# Comparing antibody Fv substitutions against the Rho RNA-binding domain

This site posed a problem of mixed chemistry: exposed aromatic rings lay among acidic, basic and neutral polar side chains, so a binder had to cover the rings while replacing the hydrogen bonds their neighbours made with water. The target was the RNA-binding domain of transcription termination factor Rho from Streptobacillus moniliformis.

Target sequence: LIYSYGELDIINETYGFLRNTPQNIDVYVSNSQIKKFGLRQGDVIVGEVRKPLNDEKNFGLLKLIYVNGEK

Starting Fv: VH: QVQLQQSGPRLVRPSQTLSLTCAISGDSVSTLKVTWNWIRQSPSRGLEWLGYTLLRSFWDNDYAVSVKSRITVNPDTSRNQFTLQLNSVTPEDTALYYCARSGSNGSLGYWGQGTLVTVSS VL: QSALTQPASVSGSPGQSITISCTGTSSDLGDDNYVSWYQQHPDKAPKVLLYYDSKRASGVSSRFSGSKSGNTASLTISGLQAEDQADYHCSSHVHGPRIVFGGGTKLTVL

Computed backbone of the complex, before any changes:
């Protein structure tokens, strides 16, 4: 299990990346996660992540734990 | 009104580098959080996304795994354009090449006119 | 071959409805992937019809509709017209800004 945190940077109102993570690799945040949890630009997210698959550039967010210190 | 105008050679020899340019009018290549993409189309493979450049807090690039080792997409802010560079081409790279810009919804709303590139001896 | 599977061709008569399917793996076309649909007439660049699975792009007729269930997206064209004869491509966003396309479907209006 890997945990990460960062500030959400939303692209094209659909998906985003957590920036300034402890791993120095952005974390992809899917459009369904943004919609499901009502995430907004600049939200500070803590969650479980997975390492990039072979052809991927970024970590992937698996499970959201906290948004701006809550949930 | 955003318009994309492509230029570049139509014939490239195997093992050489394919270079194409997409000039932008009605927008800036430095517009934040939109992707500037290259796509190609052939009868055997259909449409195939190749890669993009994207300005967010830095110039971010990503490429399709099939071409990742040979491709570069670069913005050119001084000329308001972006380029495709595909190294070590083979006849399988023969295709109609398009540049495209994402819209605010992520779909590819603006396309260049297409450049048919033949890779042949 | 193509990451997303579409029928190679479909046909219909003027006034009928037709549906074009687009199927992928759960990682390519699932809950976390938005699907777009493009129309392409001969010798022209693709033009976006739908995005976010079902939302119509500006200026697109309400005859075009989309849906997604499981790992299959569908484009439905109602009230088929001669000018609808074209190639249709689905696409999906995978792990951020990466895009995968279907193989394309040629629609013939008879």
């Amino acid at each position: 299990l890997i945990y990460s945190y960062g500030e959400l940077d939303i692209i094209n109102e659909t998906y985003g990346f957590l920036r300034n993570t402890p791993q120095n690799i952005d974390v992809y945040v899917s459009n369904s996660q943004i919609k499901k949890f009502g995430l907004r630009q600049g939200d500070v997210i803590v969650g479980e992540v997975r390492k990039p698959l072979n052809d991927e550039k970024n970590f992937g967010l698996l499970k959201l734990i906290y948004v701006n210190g809550e949930k | 009104q955003v318009q994309l105008q492509q230029s570049g050679p139509r014939l490239v020899r195997p093992s050489q580098t394919l270079s194409l340019t997409c000039a932008i009018s009605g927008d800036s290549v430095s517009t934040l959080k939109v992707t500037w993409n290259w796509i190609r189309q052939s009868p055997s493979r259909g449409l195939e996304w190749l890669g993009y450049t994207l300005l967010r807090s830095f110039w971010d690039n990503d490429y399709a795994v099939s071409v990742k080792s040979r491709i570069t997409v670069n913005p050119d802010t001084s000329r308001n354009q972006f380029t495709l560079q595909l190294n070590s081409v083979t006849p399988e790279d023969t295709a109609l090449y398009y540049c495209a810009r994402s819209g605010s919804n992520g779909s590819l709303g603006y396309w260049g006119q297409g450049t048919l590139v033949t890779v042949s001896s | 071959q193509s990451a997303l599977t579409q029928p190679a061709s479909v046909s219909g008569s003027p006034g009928q409805s037709i549906t074009i399917s687009c199927t992928g793996t759960s990682s390519d076309l699932g809950d976390d992937n938005y699907v777009s649909w493009y129309q392409q007439h001969p010798d022209k660049a693709p033009k976006v019809l739908l995005y976010y699975d079902s939302k119509r792009a500006s200026g697109v007729s309400s005859r075009f509709s989309g849906s997604k269930s499981g790992n299959t997206a569908s484009l439905t064209i109602s009230g088929l017209q001669a000018e609808d004869q074209a190639d249709y491509h689905c696409s999906s966003h995978v792990h951020g800004p990466r895009i995968v396309f279907g193989g394309g479907t040629k629609l013939t209006v008879l």

None of these binders was made or assayed; structures and binding effects alike are predictions. Numbering is sequential along each chain. Binder residues carry a VH or VL prefix, and unprefixed residues belong to the target. The parent is the best design at each point.

## VH p.Gly106Ser + VL p.Pro97Leu

VH Gly106 in CDR-H3 grazed Asn12, and VL Pro97 in CDR-L3 rested on Tyr15. The pair appeared inconsequential for predicted binding, so the starting design remained the parent. VH Ser106 reached Tyr15, and VL Leu97 covered Ile11, Tyr15 and Phe17, but VH Arg56 left Phe17. These changes may have offset each other.

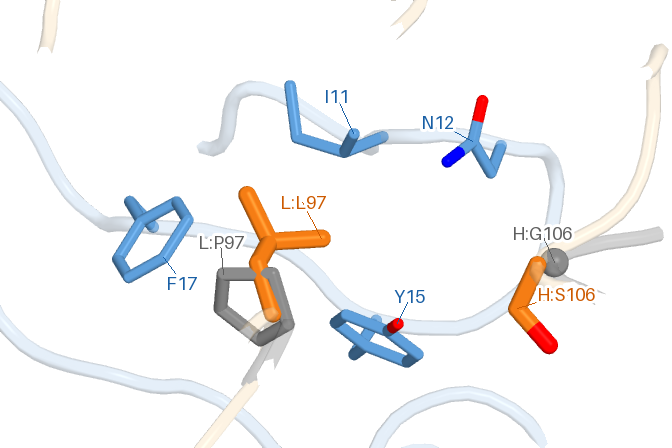
VL p.Pro97Leu + VH p.Gly106Ser, with old side chains gray, new ones orange, and target Ile11, Asn12, Tyr15 and Phe17 blue. Here and below, any dashes link polar atoms that lie close in one sampled model; the discussion ignores those that don't recur across predictions.

## VH p.Ser104Lys + VL p.Pro97Gly

VH Ser104 in CDR-H3 brushed Asn12 and Glu13, while VL Pro97 lay against Tyr15. This mutant's affinity was estimated to be far higher than the parent's, and both substitutions were kept. Neither new residue made much contact, although VL His93 now met Tyr15 and VH Lys68 hydrogen-bonded to the Asp55 backbone. Glycine may have let CDR-L3 relax, but the contacts explained little, and neither substitution could be credited alone.

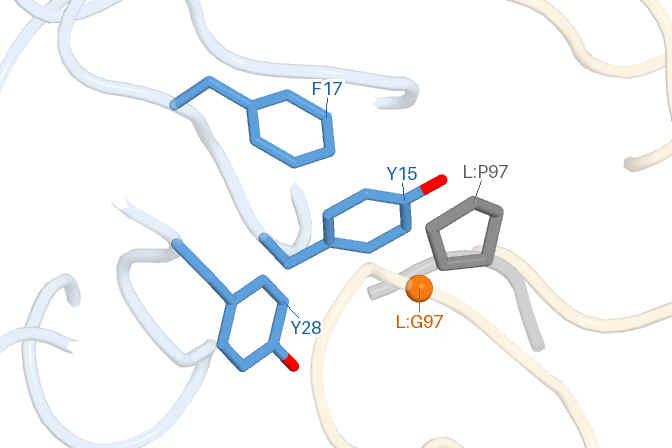
VL p.Pro97Gly beside Tyr15, Phe17 and Tyr28.

## VH p.Val34Ser + VH p.Arg56His

VH Val34 in CDR-H1 leaned on Asn12. VH Arg56 in CDR-H2 touched Phe17 and formed salt bridges with Asp9 and Asp26. Carrying both substitutions, the binder was essentially unchanged in modelled binding, and the parent stayed. VH Ser34 only skimmed Asn12, while VH His56 traded the salt bridges for packing and a hydrogen bond with Arg19, which perhaps compensated.

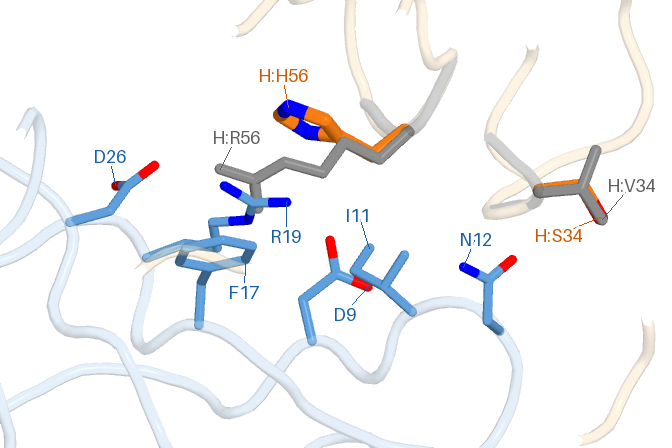
VH p.Arg56His + VH p.Val34Ser among Asp9, Asn12, Phe17, Arg19 and Asp26.

## VL p.Tyr34Val

VL Tyr34 in CDR-L1 sat against Thr14 and Asn31. With valine introduced, the computed affinity rose, and this mutant became the parent. VL Val34 retained the Asn31 contact, and the backbones of VH Asn105 and VH Gly106 gained hydrogen bonds to Thr14. Removing the bulky ring probably gave CDR-H3 room to approach the target.

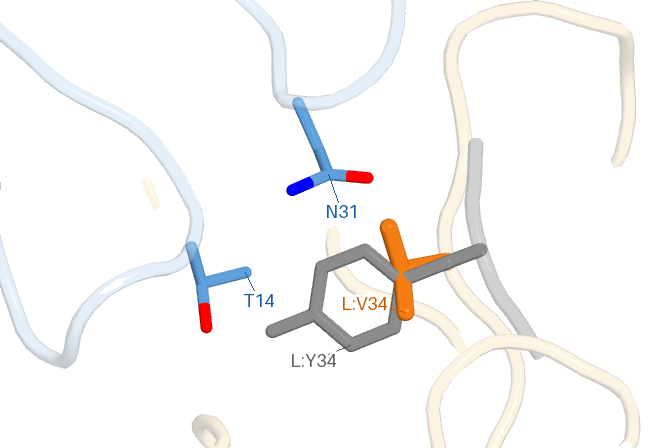
VL p.Tyr34Val next to Thr14 and Asn31.

## VH p.Ser102Asp

VH Ser102 in CDR-H3 hydrogen-bonded to Asn12. With aspartate there, the binder was expected to bind more tightly, and the substitution was carried forward. VH Asp102 kept the bond and added packing, and VH Thr35 gained hydrogen bonds to Asn12. A closer fit around that loop residue may have helped, but the contacts were inconclusive, since VH Lys33 lost Gln41 and VH Arg56 lost its Asp9 salt bridge.

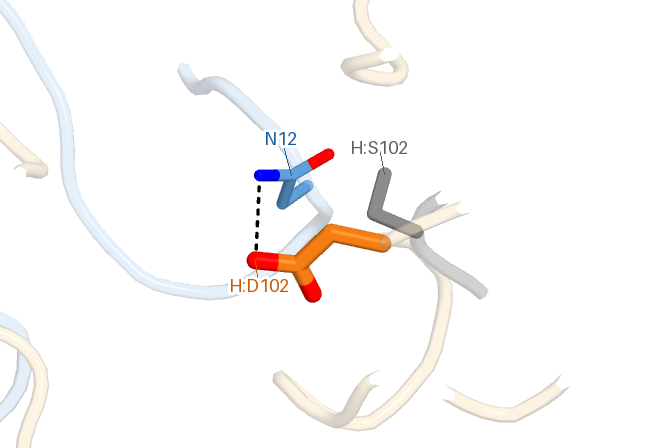
VH p.Ser102Asp beside Asn12.

## VL p.Val34Ala + VL p.His95Tyr

In this parent, VL Val34 contacted Thr14 and Asn31. VL His95 in CDR-L3 packed against Tyr28 and Glu56 and hydrogen-bonded to Arg50 and the Asn58 backbone. The pair appeared strongly detrimental to predicted binding and was dropped. VL Ala34 hardly reached its neighbours. VL Tyr95 added contacts with Gly60 and the Phe59 backbone but lost the Arg50 hydrogen bond. Tyrosine may have suited this polar niche poorly, though alanine could have shared the blame.

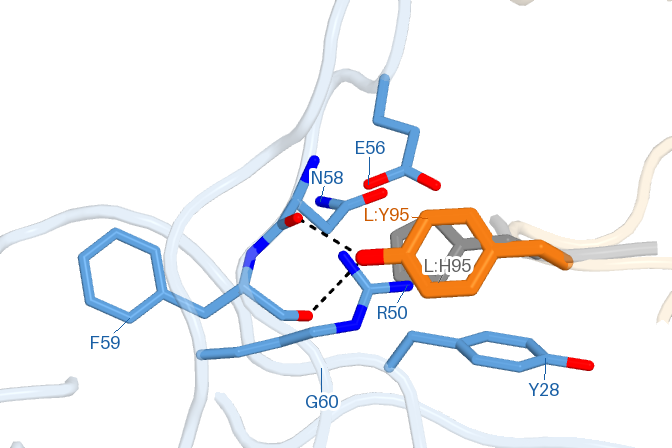
VL p.His95Tyr among Tyr28, Arg50, Glu56, Asn58, Phe59 and Gly60.

## VH p.Thr35Gly + VH p.Asp102Met

VH Thr35 in CDR-H1 and VH Asp102 both held Asn12 through packing and hydrogen bonds. The mutant's estimated affinity was close to that of the parent, which was retained. VH Gly35 made no persistent contact, and VH Met102 merely grazed Asn12. VH Lys33 gained hydrogen bonds to Gln41 and the Ile10 backbone, suggesting that these could stand in for the lost bonds to Asn12.

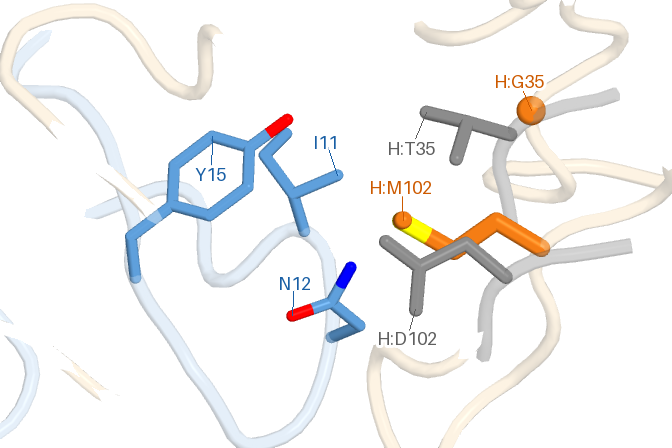
VH p.Thr35Gly + VH p.Asp102Met near Ile11, Asn12 and Tyr15.

## VL p.His93Trp

VL His93 in CDR-L3 rested on Tyr15. Carrying tryptophan, the binder was about level with the parent in predicted binding, and the substitution was not adopted. The larger ring still lay on Tyr15. VH Arg56 gained contacts with Asp9, Ile11 and Phe17 while VH Thr35 lost its Asn12 hydrogen bonds, apparently an even exchange.

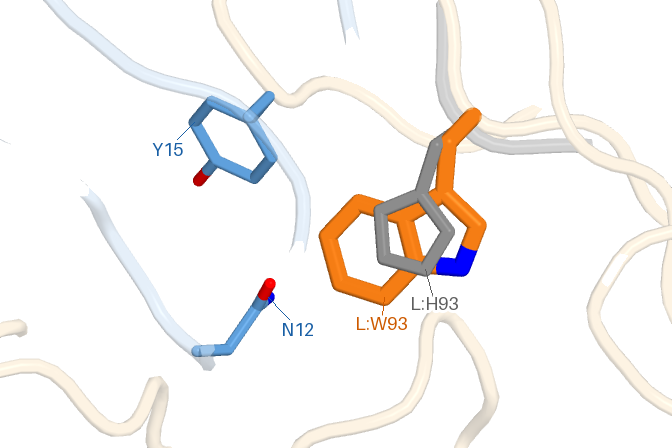
VL p.His93Trp with Asn12 and Tyr15.

## VH p.Thr35Ser + VL p.His95Tyr

VH Thr35 engaged Asn12, and VL His95 linked Tyr28, Arg50, Glu56 and Asn58. With both substitutions introduced, the modelled affinity fell sharply, so the parent stood. VH Ser35 preserved the hydrogen bonds to Asn12, whereas VL Tyr95 again lacked the one to Arg50. The serine change was conservative and both tyrosine mutants fared badly, making VL Tyr95 the likelier cause.

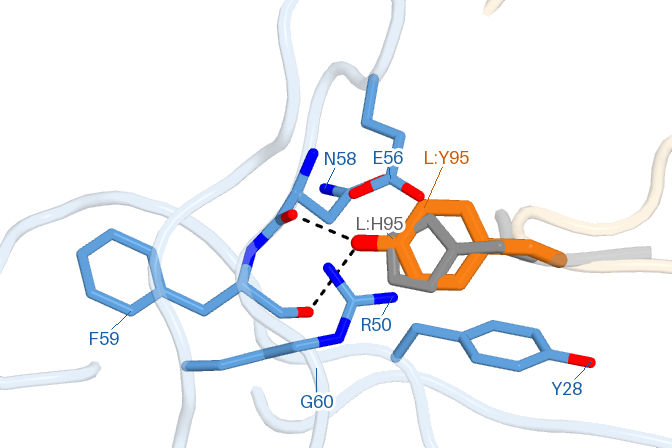
VL p.His95Tyr facing Tyr28, Arg50, Glu56 and Asn58 through Gly60.

## VH p.Lys104Tyr + VL p.Gly97Trp

VH Lys104 lightly touched Asn12 and Glu13, as VL Gly97 did Tyr15 and Tyr28. With these aromatics, the binder was expected to bind far less tightly, and neither was kept. No reliable binding orientation emerged, so contacts could not explain the result. Bulk at either position may have prevented the loops from seating.

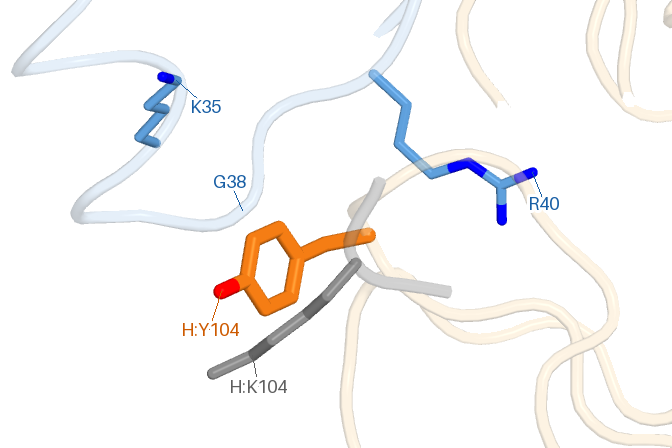
VH p.Lys104Tyr, with the parent superimposed on the mutant's pose and Lys35, Gly38 and Arg40 drawn.

## VH p.Asp102Asn + VL p.His93Leu

VH Asp102 packed against and hydrogen-bonded to Asn12, and VL His93 contacted Tyr15. The pair appeared slightly beneficial to predicted binding and was carried forward. VH Asn102 only brushed Asn12, while VL Leu93 maintained the Tyr15 packing. VH Lys33 shifted its hydrogen bonds from Asn12 to Ile10 and Gln41, and VH Arg56 regained its Asp9 salt bridge. That rearrangement might account for the small gain, which could not be assigned to either substitution.

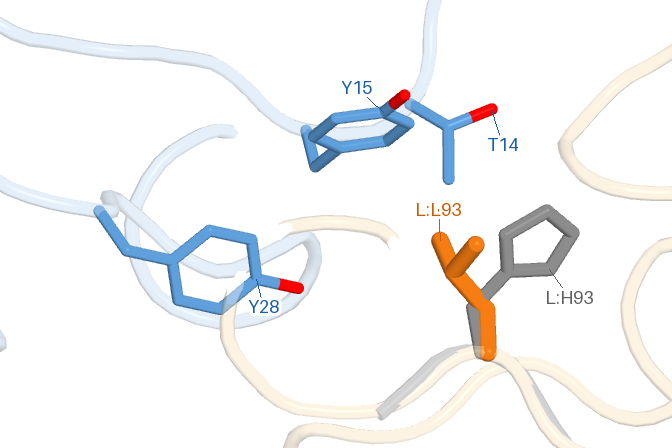
VL p.His93Leu beside Thr14, Tyr15 and Tyr28.

## VL p.Gly96Pro

VL Gly96 in CDR-L3 skimmed Phe17, Tyr28 and Asn58. The proline mutant's affinity was estimated to be lower than the parent's, and it was set aside. VL Pro96 packed against Tyr28, but VH Arg56 lost its Asp9 salt bridge and Ile11 contact. Proline restricts the backbone and lacks an amide hydrogen, so it may have disturbed how the loop sat.

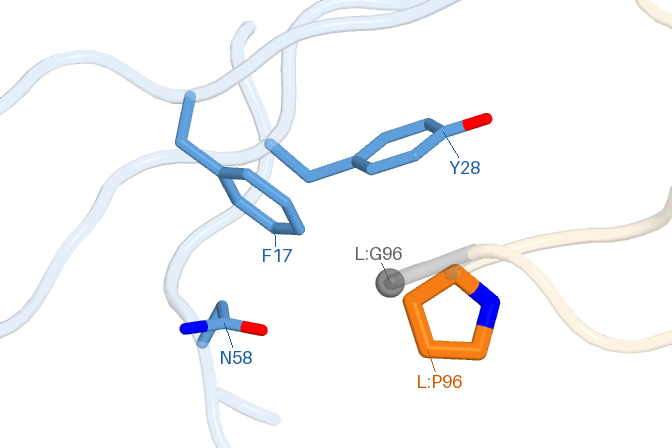
VL p.Gly96Pro near Phe17, Tyr28 and Asn58.

## VH p.Gly103Gln + VL p.Ser54Asn

VH Gly103 in CDR-H3 hydrogen-bonded to Asn12 through its backbone, while VL Ser54 in CDR-L2 had no lasting target contact. Carrying both substitutions, the binder was slightly impaired in computed binding, and the parent stayed. VH Gln103 lost that bond, as did VH Asn105, and VL Asn54 remained unengaged. The added side chain may have nudged CDR-H3, although it was not tried alone.

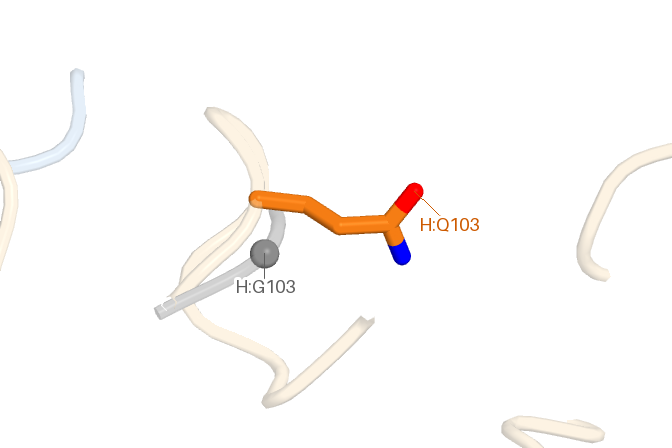
VH p.Gly103Gln, with no target residue near enough to draw.

## VL p.His95Gly + VL p.Gly96Pro

VL His95 held Tyr28, Arg50, Glu56 and Asn58, while VL Gly96 grazed Phe17, Tyr28 and Asn58. With both replaced, the predicted affinity fell, and the mutant was dropped. VL Pro96 spread across Tyr15, Phe17 and Tyr28, but VL Gly95 made only glancing contacts. Covering those rings apparently did not repay the lost histidine bonds or the constraint of proline.

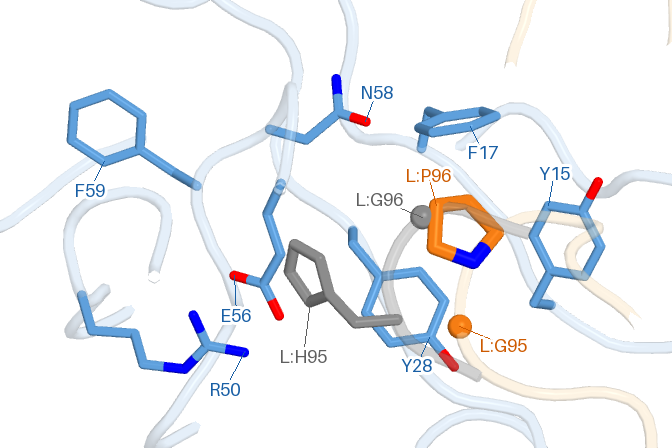
VL p.His95Gly + VL p.Gly96Pro among Tyr15, Phe17, Tyr28, Arg50, Glu56 and Asn58.

## VL p.Val34Tyr + VL p.His95Gly

VL Val34 lay against Thr14 and Asn31, and VL His95 occupied its niche by Tyr28 and Arg50. With this pair, the binder was expected to bind much less tightly, so the parent was retained. VL Tyr34 packed only against Asn31, and VL Gly95 scarcely reached Tyr28. The loss probably combined an emptied histidine site with the return of a ring already disfavored at VL position 34.

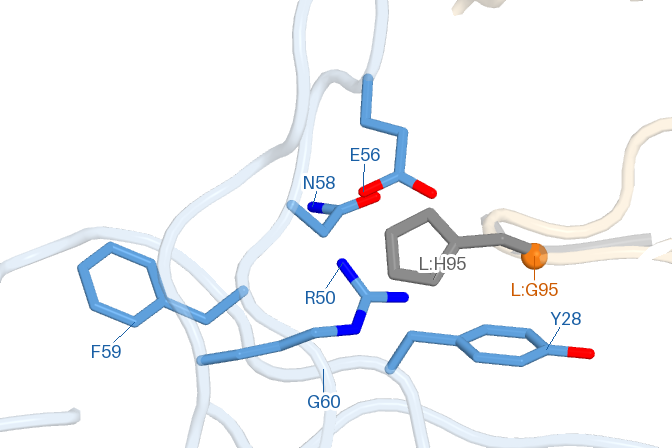
VL p.His95Gly with Tyr28, Arg50, Glu56, Asn58, Phe59 and Gly60.

## The final design and what the predictions favored

The best design carried VH p.Ser102Asn + VH p.Ser104Lys + VL p.Tyr34Val + VL p.His93Leu + VL p.Pro97Gly. It was predicted to bind far better than the starting Fv, with a confidently modelled interface.

Final Fv: VH: QVQLQQSGPRLVRPSQTLSLTCAISGDSVSTLKVTWNWIRQSPSRGLEWLGYTLLRSFWDNDYAVSVKSRITVNPDTSRNQFTLQLNSVTPEDTALYYCARNGKNGSLGYWGQGTLVTVSS VL: QSALTQPASVSGSPGQSITISCTGTSSDLGDDNVVSWYQQHPDKAPKVLLYYDSKRASGVSSRFSGSKSGNTASLTISGLQAEDQADYHCSSLVHGGRIVFGGGTKLTVL

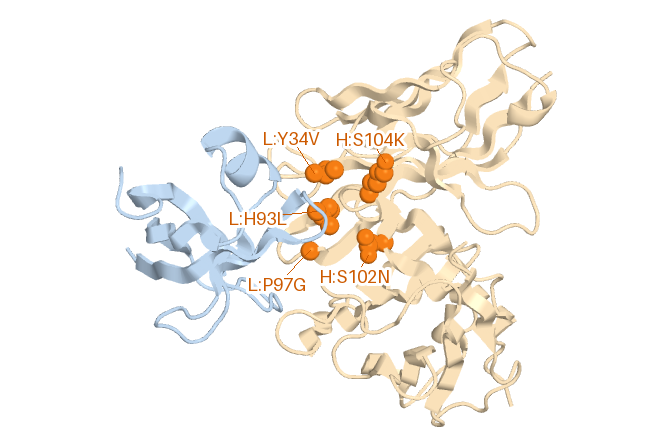
The final complex, with the target pale blue, the binder pale orange and side chains differing from the start as orange spheres.

The predictions favored histidine at VL 95, where a compact polar ring could pack against Tyr28 and Glu56 while bonding to Arg50 and the Asn58 backbone. Nearby they favored valine at VL 34 and glycine at VL 96. Glycine at VL 97 was favored together with lysine at VH 104.

Charged residues carried much of the remaining interface: VH Lys33 and VH Arg56 faced Asp9, the latter also Asp26, and VH Asp60 paired with Lys57. VL Asp32 hydrogen-bonded to Ser30 and Ser32, while CDR-H3 held Asn12 largely through its backbone. VH 102 tolerated varied side chains, and leucine or an aromatic ring at VL 93 could cover Tyr15.

The models argued against tyrosine or glycine at VL 95, proline at VL 96, tyrosine at VL 34, and paired large aromatics at VH 104 and VL 97. Overall, they favored loops with room to form hydrogen bonds over additional packing on the target's rings.